Scientist: The target is a PLD phosphodiesterase domain-containing protein from Pentapetalae.

Target sequence: MSNKQRIVKLFCPLVSKAVWLVVWDEQRLDLGSIARTFGLDPSTLKLNGHFISRGVDFIASSVTWNSLISFFSARGFSTGKNHQDALIVDGKLTKLGSNNMKSSWDSSLWVISFDH

Starting minibinder: GPKPTDAEIKEWAGLSEKGRRKALRAYRKRNGIKVSEKEFEERFLVVELIVHEAKQQMAKAKAANQ

The predicted pose of the binder on its target:
């Protein structure tokens, strides 16, 4: 059995925030945690410009990190393997009074487009 | 929205990507679903990810000696 650990860089241009995640290849995506990290509504979350979930049913319950990475790699998208290859996270800021996003808002003029 | 049945997903997993795209467009026409080209591509890619995960799980099961 080979469930290997991997480090994945995520970057959200909307709030100019980057994080490194430590995950396992067979670990399923936790889109709720990712969305909370960037102050985003999980039903609107996109990775590399692609919807991964529709609403609250979070497709992540059936998708592992290994499958997602291989899916993006096969299509020439970033896979988060280093800081020049971050997975681009997008979504809509939450509308419900979460104060975490207000502290990140002051960088709204900072935009990094994803066009690899 | 277009949420194919489990039977459709299984059938579609046996098609090429072009075949799955055609199948999703036909499904939407049958059901009167009209979306922008951008929304179609975004929803189609969710289908492709689901199919990709299914194929990965099947390949892993074969490697573990069925």
């Amino acid at each position: 059995m080979s469930n290997k650990q991997r480090i994945v860089k995520l970057f959200c241009p909307l709030v100019s925030k980057a994080v490194w995640l430590v995950v396992w290849d067979e670990q399923r995506l936790d889109l709720g945690s990712i969305a909370r990290t960037f102050g985003l509504d999980p039903s609107t979350l996109k990775l590399n410009g692609h919807f991964i979930s529709r609403g609250v049913d979070f497709i992540a319950s059936s998708v592992t990190w290994n499958s997602l990475i291989s899916f993006f790699s096969a299509r020439g998208f970033s896979t988060g393997k280093n800081h020049q290859d971050a997975l681009i996270v997008d979504g809509k800021l939450t509308k419900l009074g979460s104060n975490n996003m207000k502290s990140s808002w002051d960088s709204s003029l900072w935009v990094i487009s994803f066009d690899h | 929205g277009p949420k194919p049945t489990d039977a459709e997903i299984k059938e579609w997993a046996g098609l090429s990507e072009k075949g799955r795209r055609k199948a999703l467009r036909a499904y939407r026409k049958r059901n009167g679903i009209k979306v922008s080209e951008k929304e179609f591509e975004e929803r189609f890619l969710v289908v492709e990810l689901i199919v990709h995960e299914a194929k990965q799980q099947m390949a892993k099961a074969k490697a573990a000696n069925q």

All structures and outcomes here are computed predictions about the interface, not measurements.

The first round is L45F, in the binder's third helix, where the leucine rests against target H50. Does this swap weaken the interaction?

Colleague: No, the predicted interaction tightens greatly, and L45F enters the working design. The phenylalanine keeps H50 and also reaches target F71, F72 and F77. Its broad ring probably fills an aromatic pocket that leucine cannot span.

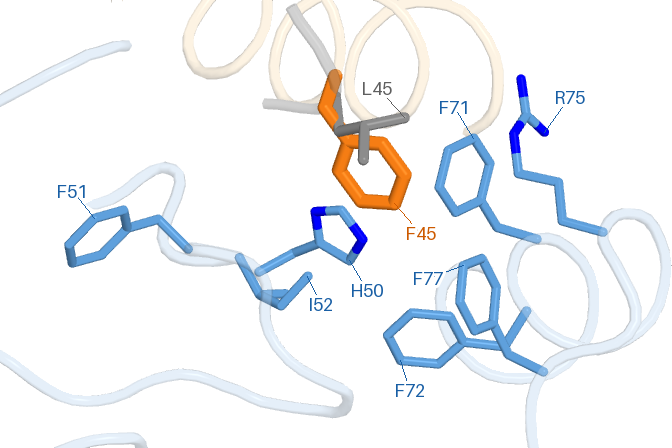
L45F, with the old side chain in gray, the new one in orange, and target residues including H50, F71, F72 and F77 in blue. Each close-up shows one of several predicted models, with close polar atoms joined by dashes; the text counts only contacts that most of the models share.

Scientist: Binder H52 lies against target S67, S70 and F71, hydrogen bonding to S70 and the S67 backbone. Does H52Q compromise binding relative to the working design?

Colleague: Yes, predicted binding suffers badly, so histidine stays. Glutamine keeps the backbone bond and the F71 contact, but both it and binder Q56 lose their hold on S70. The histidine ring seems to combine packing with a well-placed hydrogen bond.

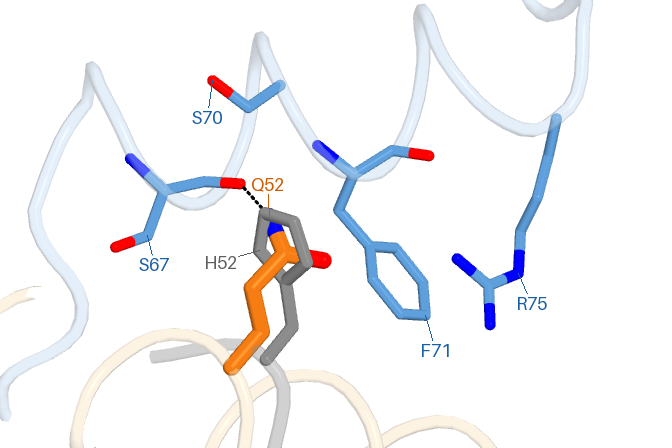
H52Q beside target S67, S70, F71 and R75.

Scientist: Binder E53 touches target V63 and S67 and hydrogen bonds to the latter. Suppose E53Q were present. Would this be a poorer binder?

Colleague: No, it is predicted to be a better one, and E53Q is carried forward. Glutamine keeps the S67 bond and also bonds to the backbone of target S62 and T64. Its amide can donate hydrogen bonds as well as accept them, which likely suits this loop.

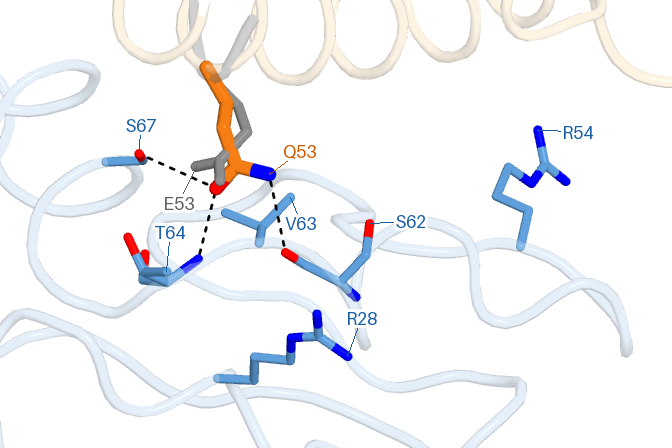
E53Q with target S62, V63, T64 and S67.

Scientist: Binder H52 still sits against target S67, S70 and F71, bonded to S70. Does H52Y weaken the interaction?

Colleague: Yes, the modelled interaction is weaker, and the swap is dropped. Tyrosine lies against S70 and F71, but the S70 hydrogen bonds from binder positions 52 and 56 disappear. An aromatic ring apparently cannot replace histidine without its polar geometry.

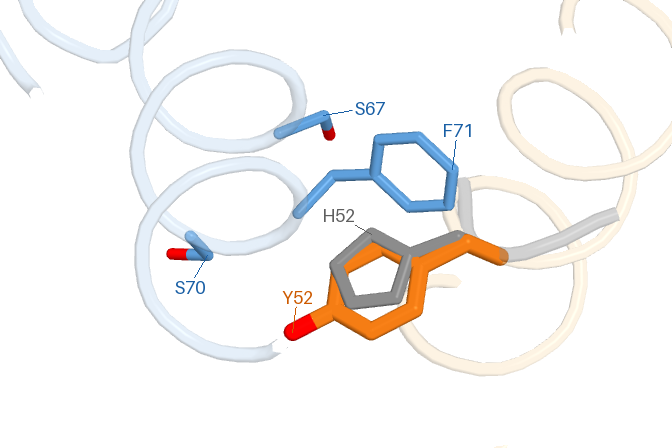
H52Y beside target S67, S70 and F71.

Scientist: H52Y/K60R replaces that same histidine along with binder K60, which forms a salt bridge with target E26. Does the pair compromise binding?

Colleague: Yes, computed binding falls, so neither is kept. Tyrosine again misses the S70 bond, arginine leaves E26 and only grazes target N66, and binder Q56 loses its bonds to S67 and S70. Since H52Y is costly alone, arginine's share is unclear.

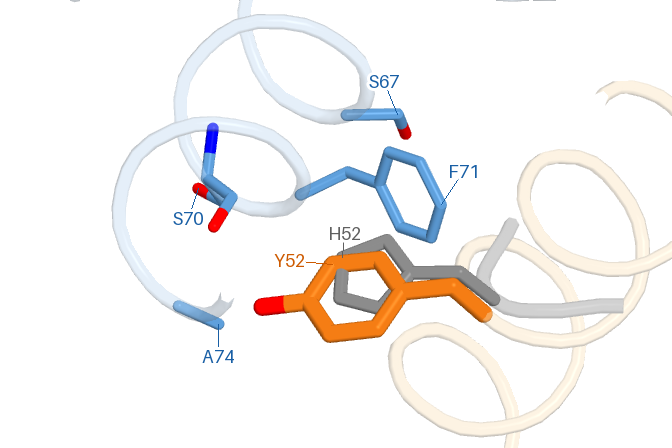
H52Y, from H52Y/K60R, with target S67, S70, F71 and A74.

Scientist: Binder E48 leans on target F71 and pairs with target R75, while binder Q56 hydrogen bonds to S67 and S70. Would E48I/Q56L make a poorer binder?

Colleague: Yes, a much poorer one by prediction, and the working design stands. Isoleucine still meets F71 and leucine touches S67, but the salt bridge and those hydrogen bonds vanish. Nonpolar side chains probably leave these polar partners unsatisfied, though the two effects cannot be separated.

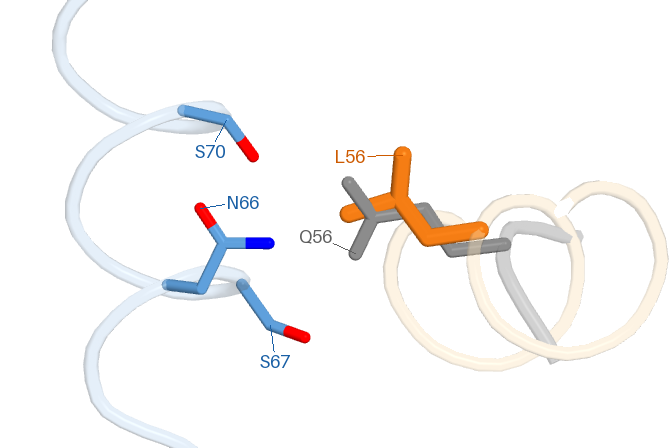
Q56L, from E48I/Q56L, near target N66, S67 and S70.

Scientist: Binder E39, earlier in the third helix, has no lasting contact with the target. Does E39A weaken the interaction?

Colleague: No, the predicted interaction is essentially unaffected, and E39 remains. Alanine makes no consistent contact either, although binder F45 now touches target R75. The position appears to contribute little directly.

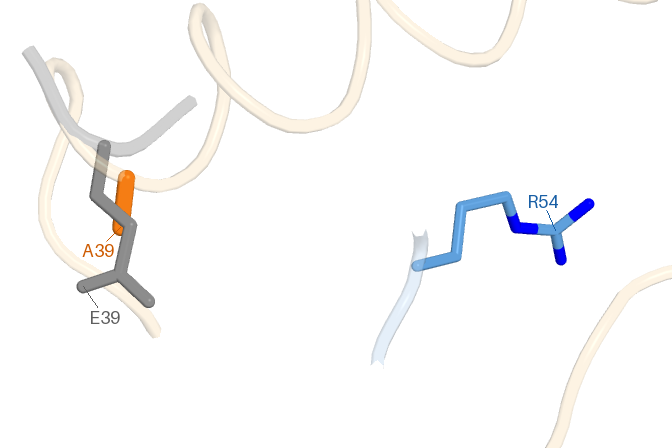
E39A with target R54.

Scientist: Does E48F, replacing the binder glutamate that touches target F71 and pairs with R75, compromise binding?

Colleague: Yes, severely in the prediction, so glutamate stays. Phenylalanine keeps F71 but cannot form the salt bridge, and the binder shifts position. Binder K3 gains target F58 and binder F45 gains F51, while binder L49 loses I52 and Q56 loses its S67 bond. The charge pair may help set how the helix sits.

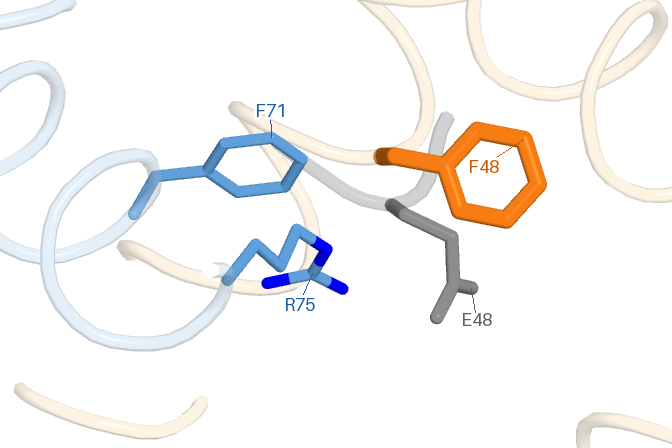
E48F beside target F71 and R75.

Scientist: Binder F45 sits among target H50, F71, F72 and F77, and binder L49 among I52, V63, L68 and F71. Suppose F45T/L49Y were present. Would the binder be poorer?

Colleague: Yes, it is predicted to be far poorer, and the pair is discarded. No reliable bound arrangement emerges, so new contacts cannot be described. Shrinking one hydrophobic anchor while enlarging its neighbor may spoil the fit.

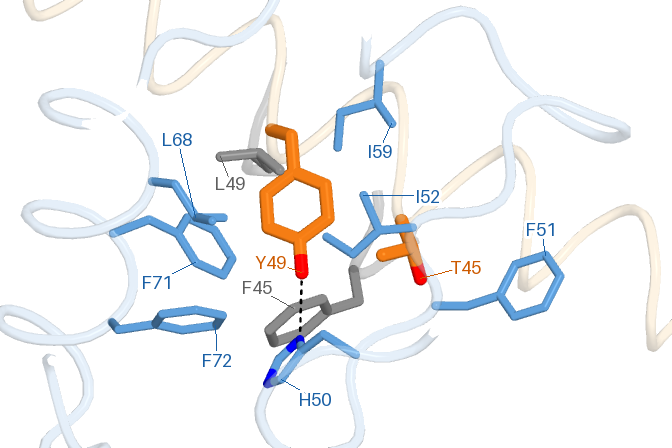
F45T/L49Y with target residues including H50, I52, L68, F71 and F72.

Scientist: F45S on its own removes the binder's ring from that aromatic pocket. Does it weaken the interaction?

Colleague: Yes, the computed interaction weakens, and F45 is retained. Serine hydrogen bonds to target H50 and the F51 backbone, and binder V46 picks up target F51 and F58. These gains probably repay only part of the lost aromatic packing.

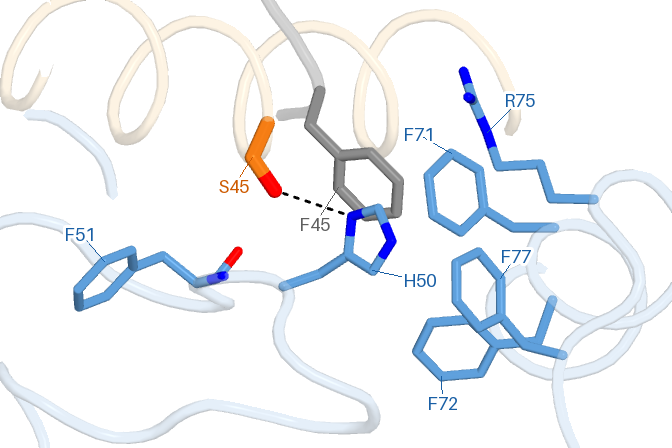
F45S among target H50, F51, F71, F72 and F77.

Scientist: Binder Q53 bonds to target S67 and the backbone of S62 and T64. Does Q53D compromise binding relative to the working design?

Colleague: No, predicted binding roughly matches it, and Q53 stays. Aspartate keeps the T64 and S67 bonds, touches V63 and forms a salt bridge with target R28. The S62 bond goes, as does the bridge from binder E48 to target R75, so gains and losses plausibly cancel.

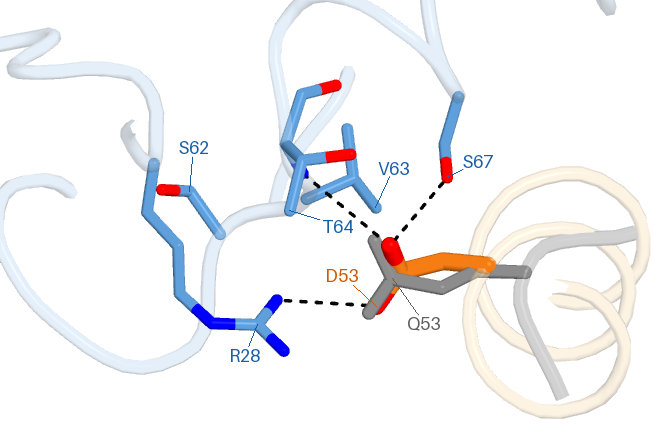
Q53D with target R28, S62, V63, T64 and S67.

Scientist: K3, in a binder loop, touches target I59, and binder L49 contacts I52, V63, L68 and F71. Would K3G/L49T give a poorer binder?

Colleague: No, one expected to be about as good, though the pair is not adopted. Glycine only brushes target F58 and I59, threonine keeps just F71, and binder V46 gains F51. The contacts do not readily explain why losing so much packing is tolerated.

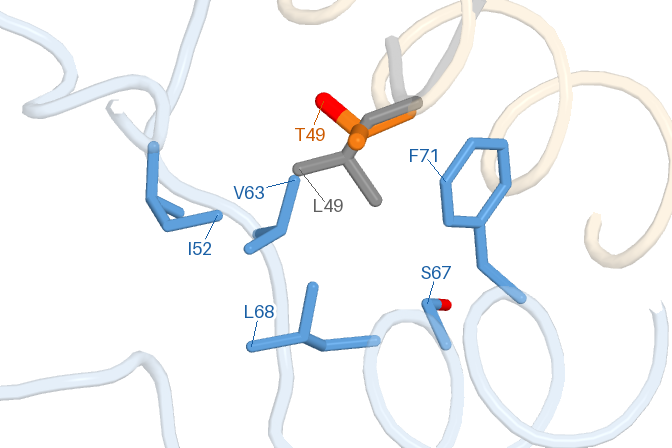
L49T, from K3G/L49T, with target I52, V63, L68 and F71.

Scientist: E42, in the binder's third helix, rests on target F51. Does E42T weaken the interaction?

Colleague: No, the modelled interaction hardly changes, and E42 remains. Threonine rests on F51 too, suggesting that this contact needs neither a long side chain nor a charge.

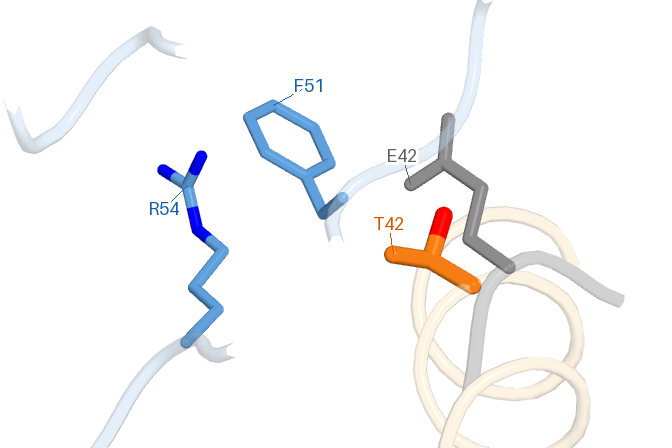
E42T beside target F51 and R54.

Scientist: E42D/H52L alters that F51 contact together with the binder histidine facing target S67, S70 and F71. Does it compromise binding?

Colleague: Yes, predicted binding drops sharply, so both are left out. Aspartate keeps F51, while leucine touches S70 and F71 without a hydrogen bond. Binder E48 also loses its bridge to target R75. The other position 52 variants make leucine the likelier cause, though it is not isolated here.

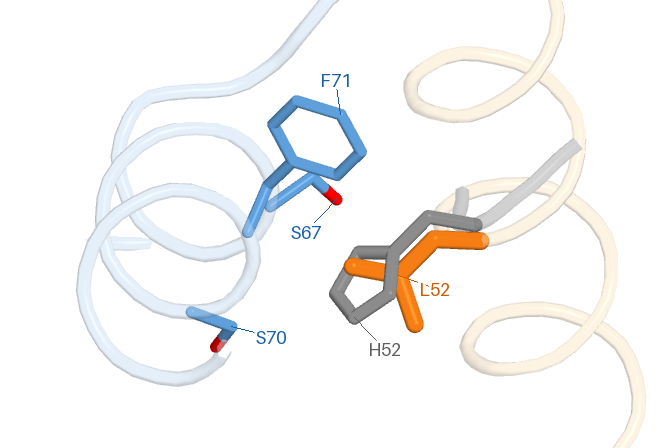
H52L, from E42D/H52L, with target S67, S70 and F71.

Scientist: Binder F45 fills the aromatic pocket, whereas binder I50 only skims target I59. Suppose F45H/I50F were present. Would that be a poorer binder?

Colleague: Yes, a poorer one in the model, and the working design is unchanged. Binder F50 settles against target I59, S62 and V63, but binder H45 retains only target H50. Losing the target's phenylalanines probably outweighs the added loop contacts.

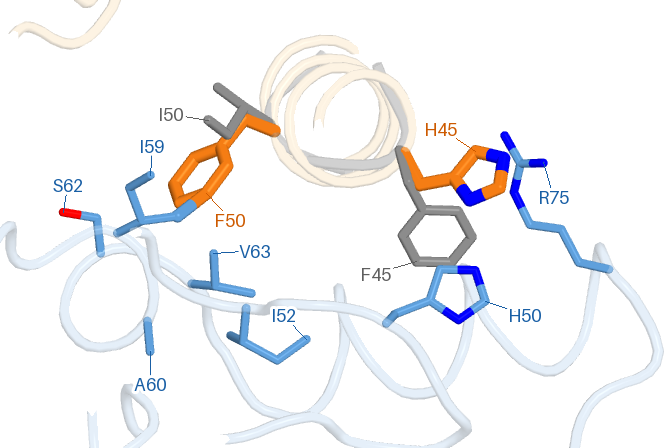
F45H/I50F with target residues including H50, I59, S62 and V63.

Scientist: F45L/Q56T returns leucine to that pocket and replaces the binder glutamine bonded to target S67 and S70. Does it weaken the interaction?

Colleague: Yes, the predicted interaction is far weaker, and neither swap is kept. Leucine reaches only target H50, and threonine has no stable partner. Both side chains seem to lack the necessary reach, and the first round already shows leucine's disadvantage.

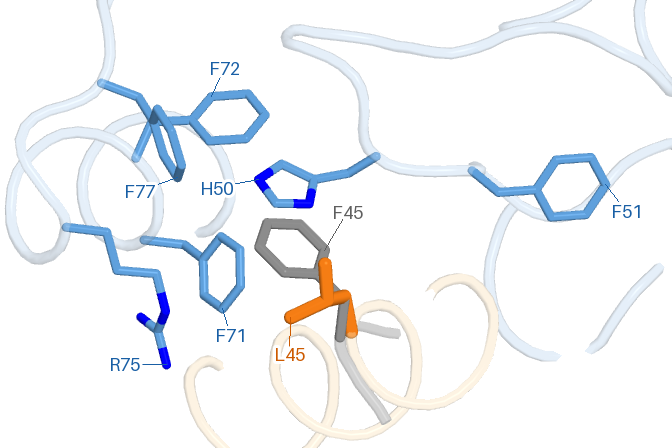
F45L, from F45L/Q56T, among target H50, F71, F72 and F77.

Scientist: The binder's own Y27 and R28, in its second helix, make no sustained contact with the target. Does Y27W/R28L compromise binding?

Colleague: No, it is a predicted improvement, and both join the working design. Neither new residue engages the target steadily, although binder V46 gains target F58. The more hydrophobic pair might adjust how the binder's helices sit together, but the contacts do not establish a cause or say which swap matters.

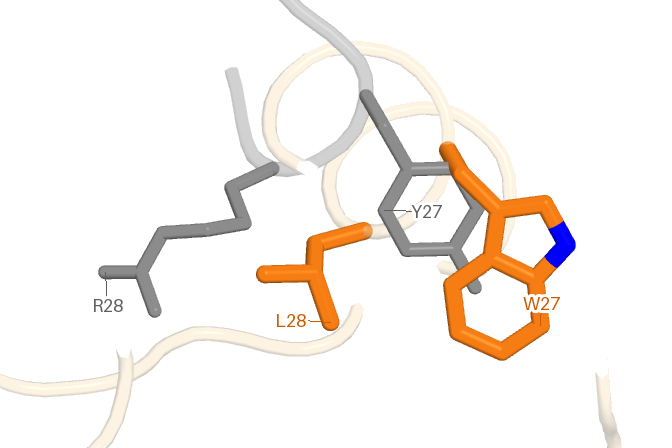
Y27W/R28L, with no target residue near enough to draw.

Scientist: Binder E42 now touches target F51 and pairs with R54, while binder E48 touches F71 and pairs with R75. Would E42A/E48M make a poorer binder?

Colleague: Yes, the prediction is for a poorer one, so both glutamates stay. Alanine scarcely reaches F51, and methionine keeps only F71. Binder E39 takes over the pairing with R54, but nothing replaces the bridge to R75, which may account for the decline.

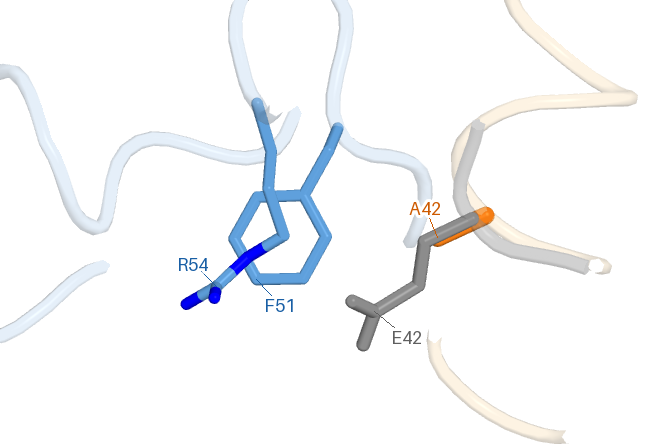
E42A, from E42A/E48M, beside target F51 and R54.

Scientist: Binder F45 still contacts target H50, F71, F72 and F77. Does F45T alone weaken the interaction?

Colleague: Yes, the computed interaction weakens greatly, and phenylalanine stays. Threonine touches only H50, and binder E48 loses its bridge to target R75. It gives up the aromatic packing without making the hydrogen bonds that serine does, which may explain the steeper drop.

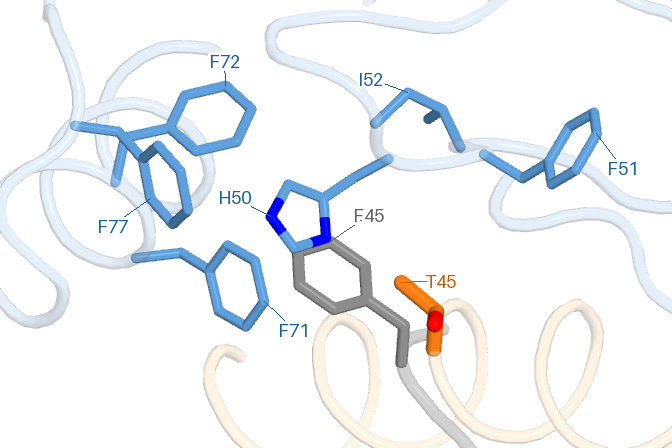
F45T among target H50, F51, F71, F72 and F77.

Scientist: Which design comes out best overall?

Colleague: The one carrying Y27W/R28L/L45F/E53Q. It is predicted to bind far better than the start, and its interface is modelled with confidence.

Final sequence: GPKPTDAEIKEWAGLSEKGRRKALRAWLKRNGIKVSEKEFEERFFVVELIVHQAKQQMAKAKAANQ

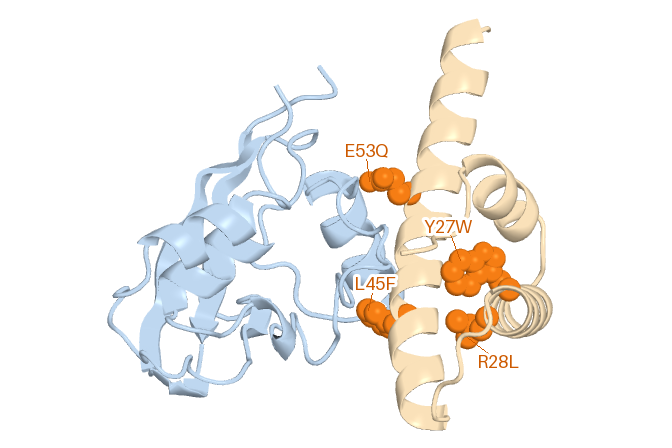
The whole final complex, with the target in pale blue, the binder in pale orange and the Y27W/R28L/L45F/E53Q side chains as orange spheres.

Scientist: So what does this target want from a binder?

Colleague: The predictions favor a helix with an aromatic anchor and well-placed polar groups. Binder position 45 does best with phenylalanine, reaching target H50, F71, F72 and F77. Position 48 favors glutamate, facing target R75, and position 52 favors histidine, which lies against F71 while bonding to S70. At binder position 53, glutamine or aspartate suits target S67 and the loop around T64. Binder Q56 bonds to S67 and S70, and binder K60 pairs with E26, although neither is varied alone.

Other binder positions look more forgiving: 39 accepts alanine, 42 accepts threonine, and 49 accepts threonine alongside K3G. Away from the interface, W27 and L28 are favored as a pair. The predictions argue against smaller or more polar residues at 45, hydrophobic replacements at 48, and swaps that give up the hydrogen bonds to target S70.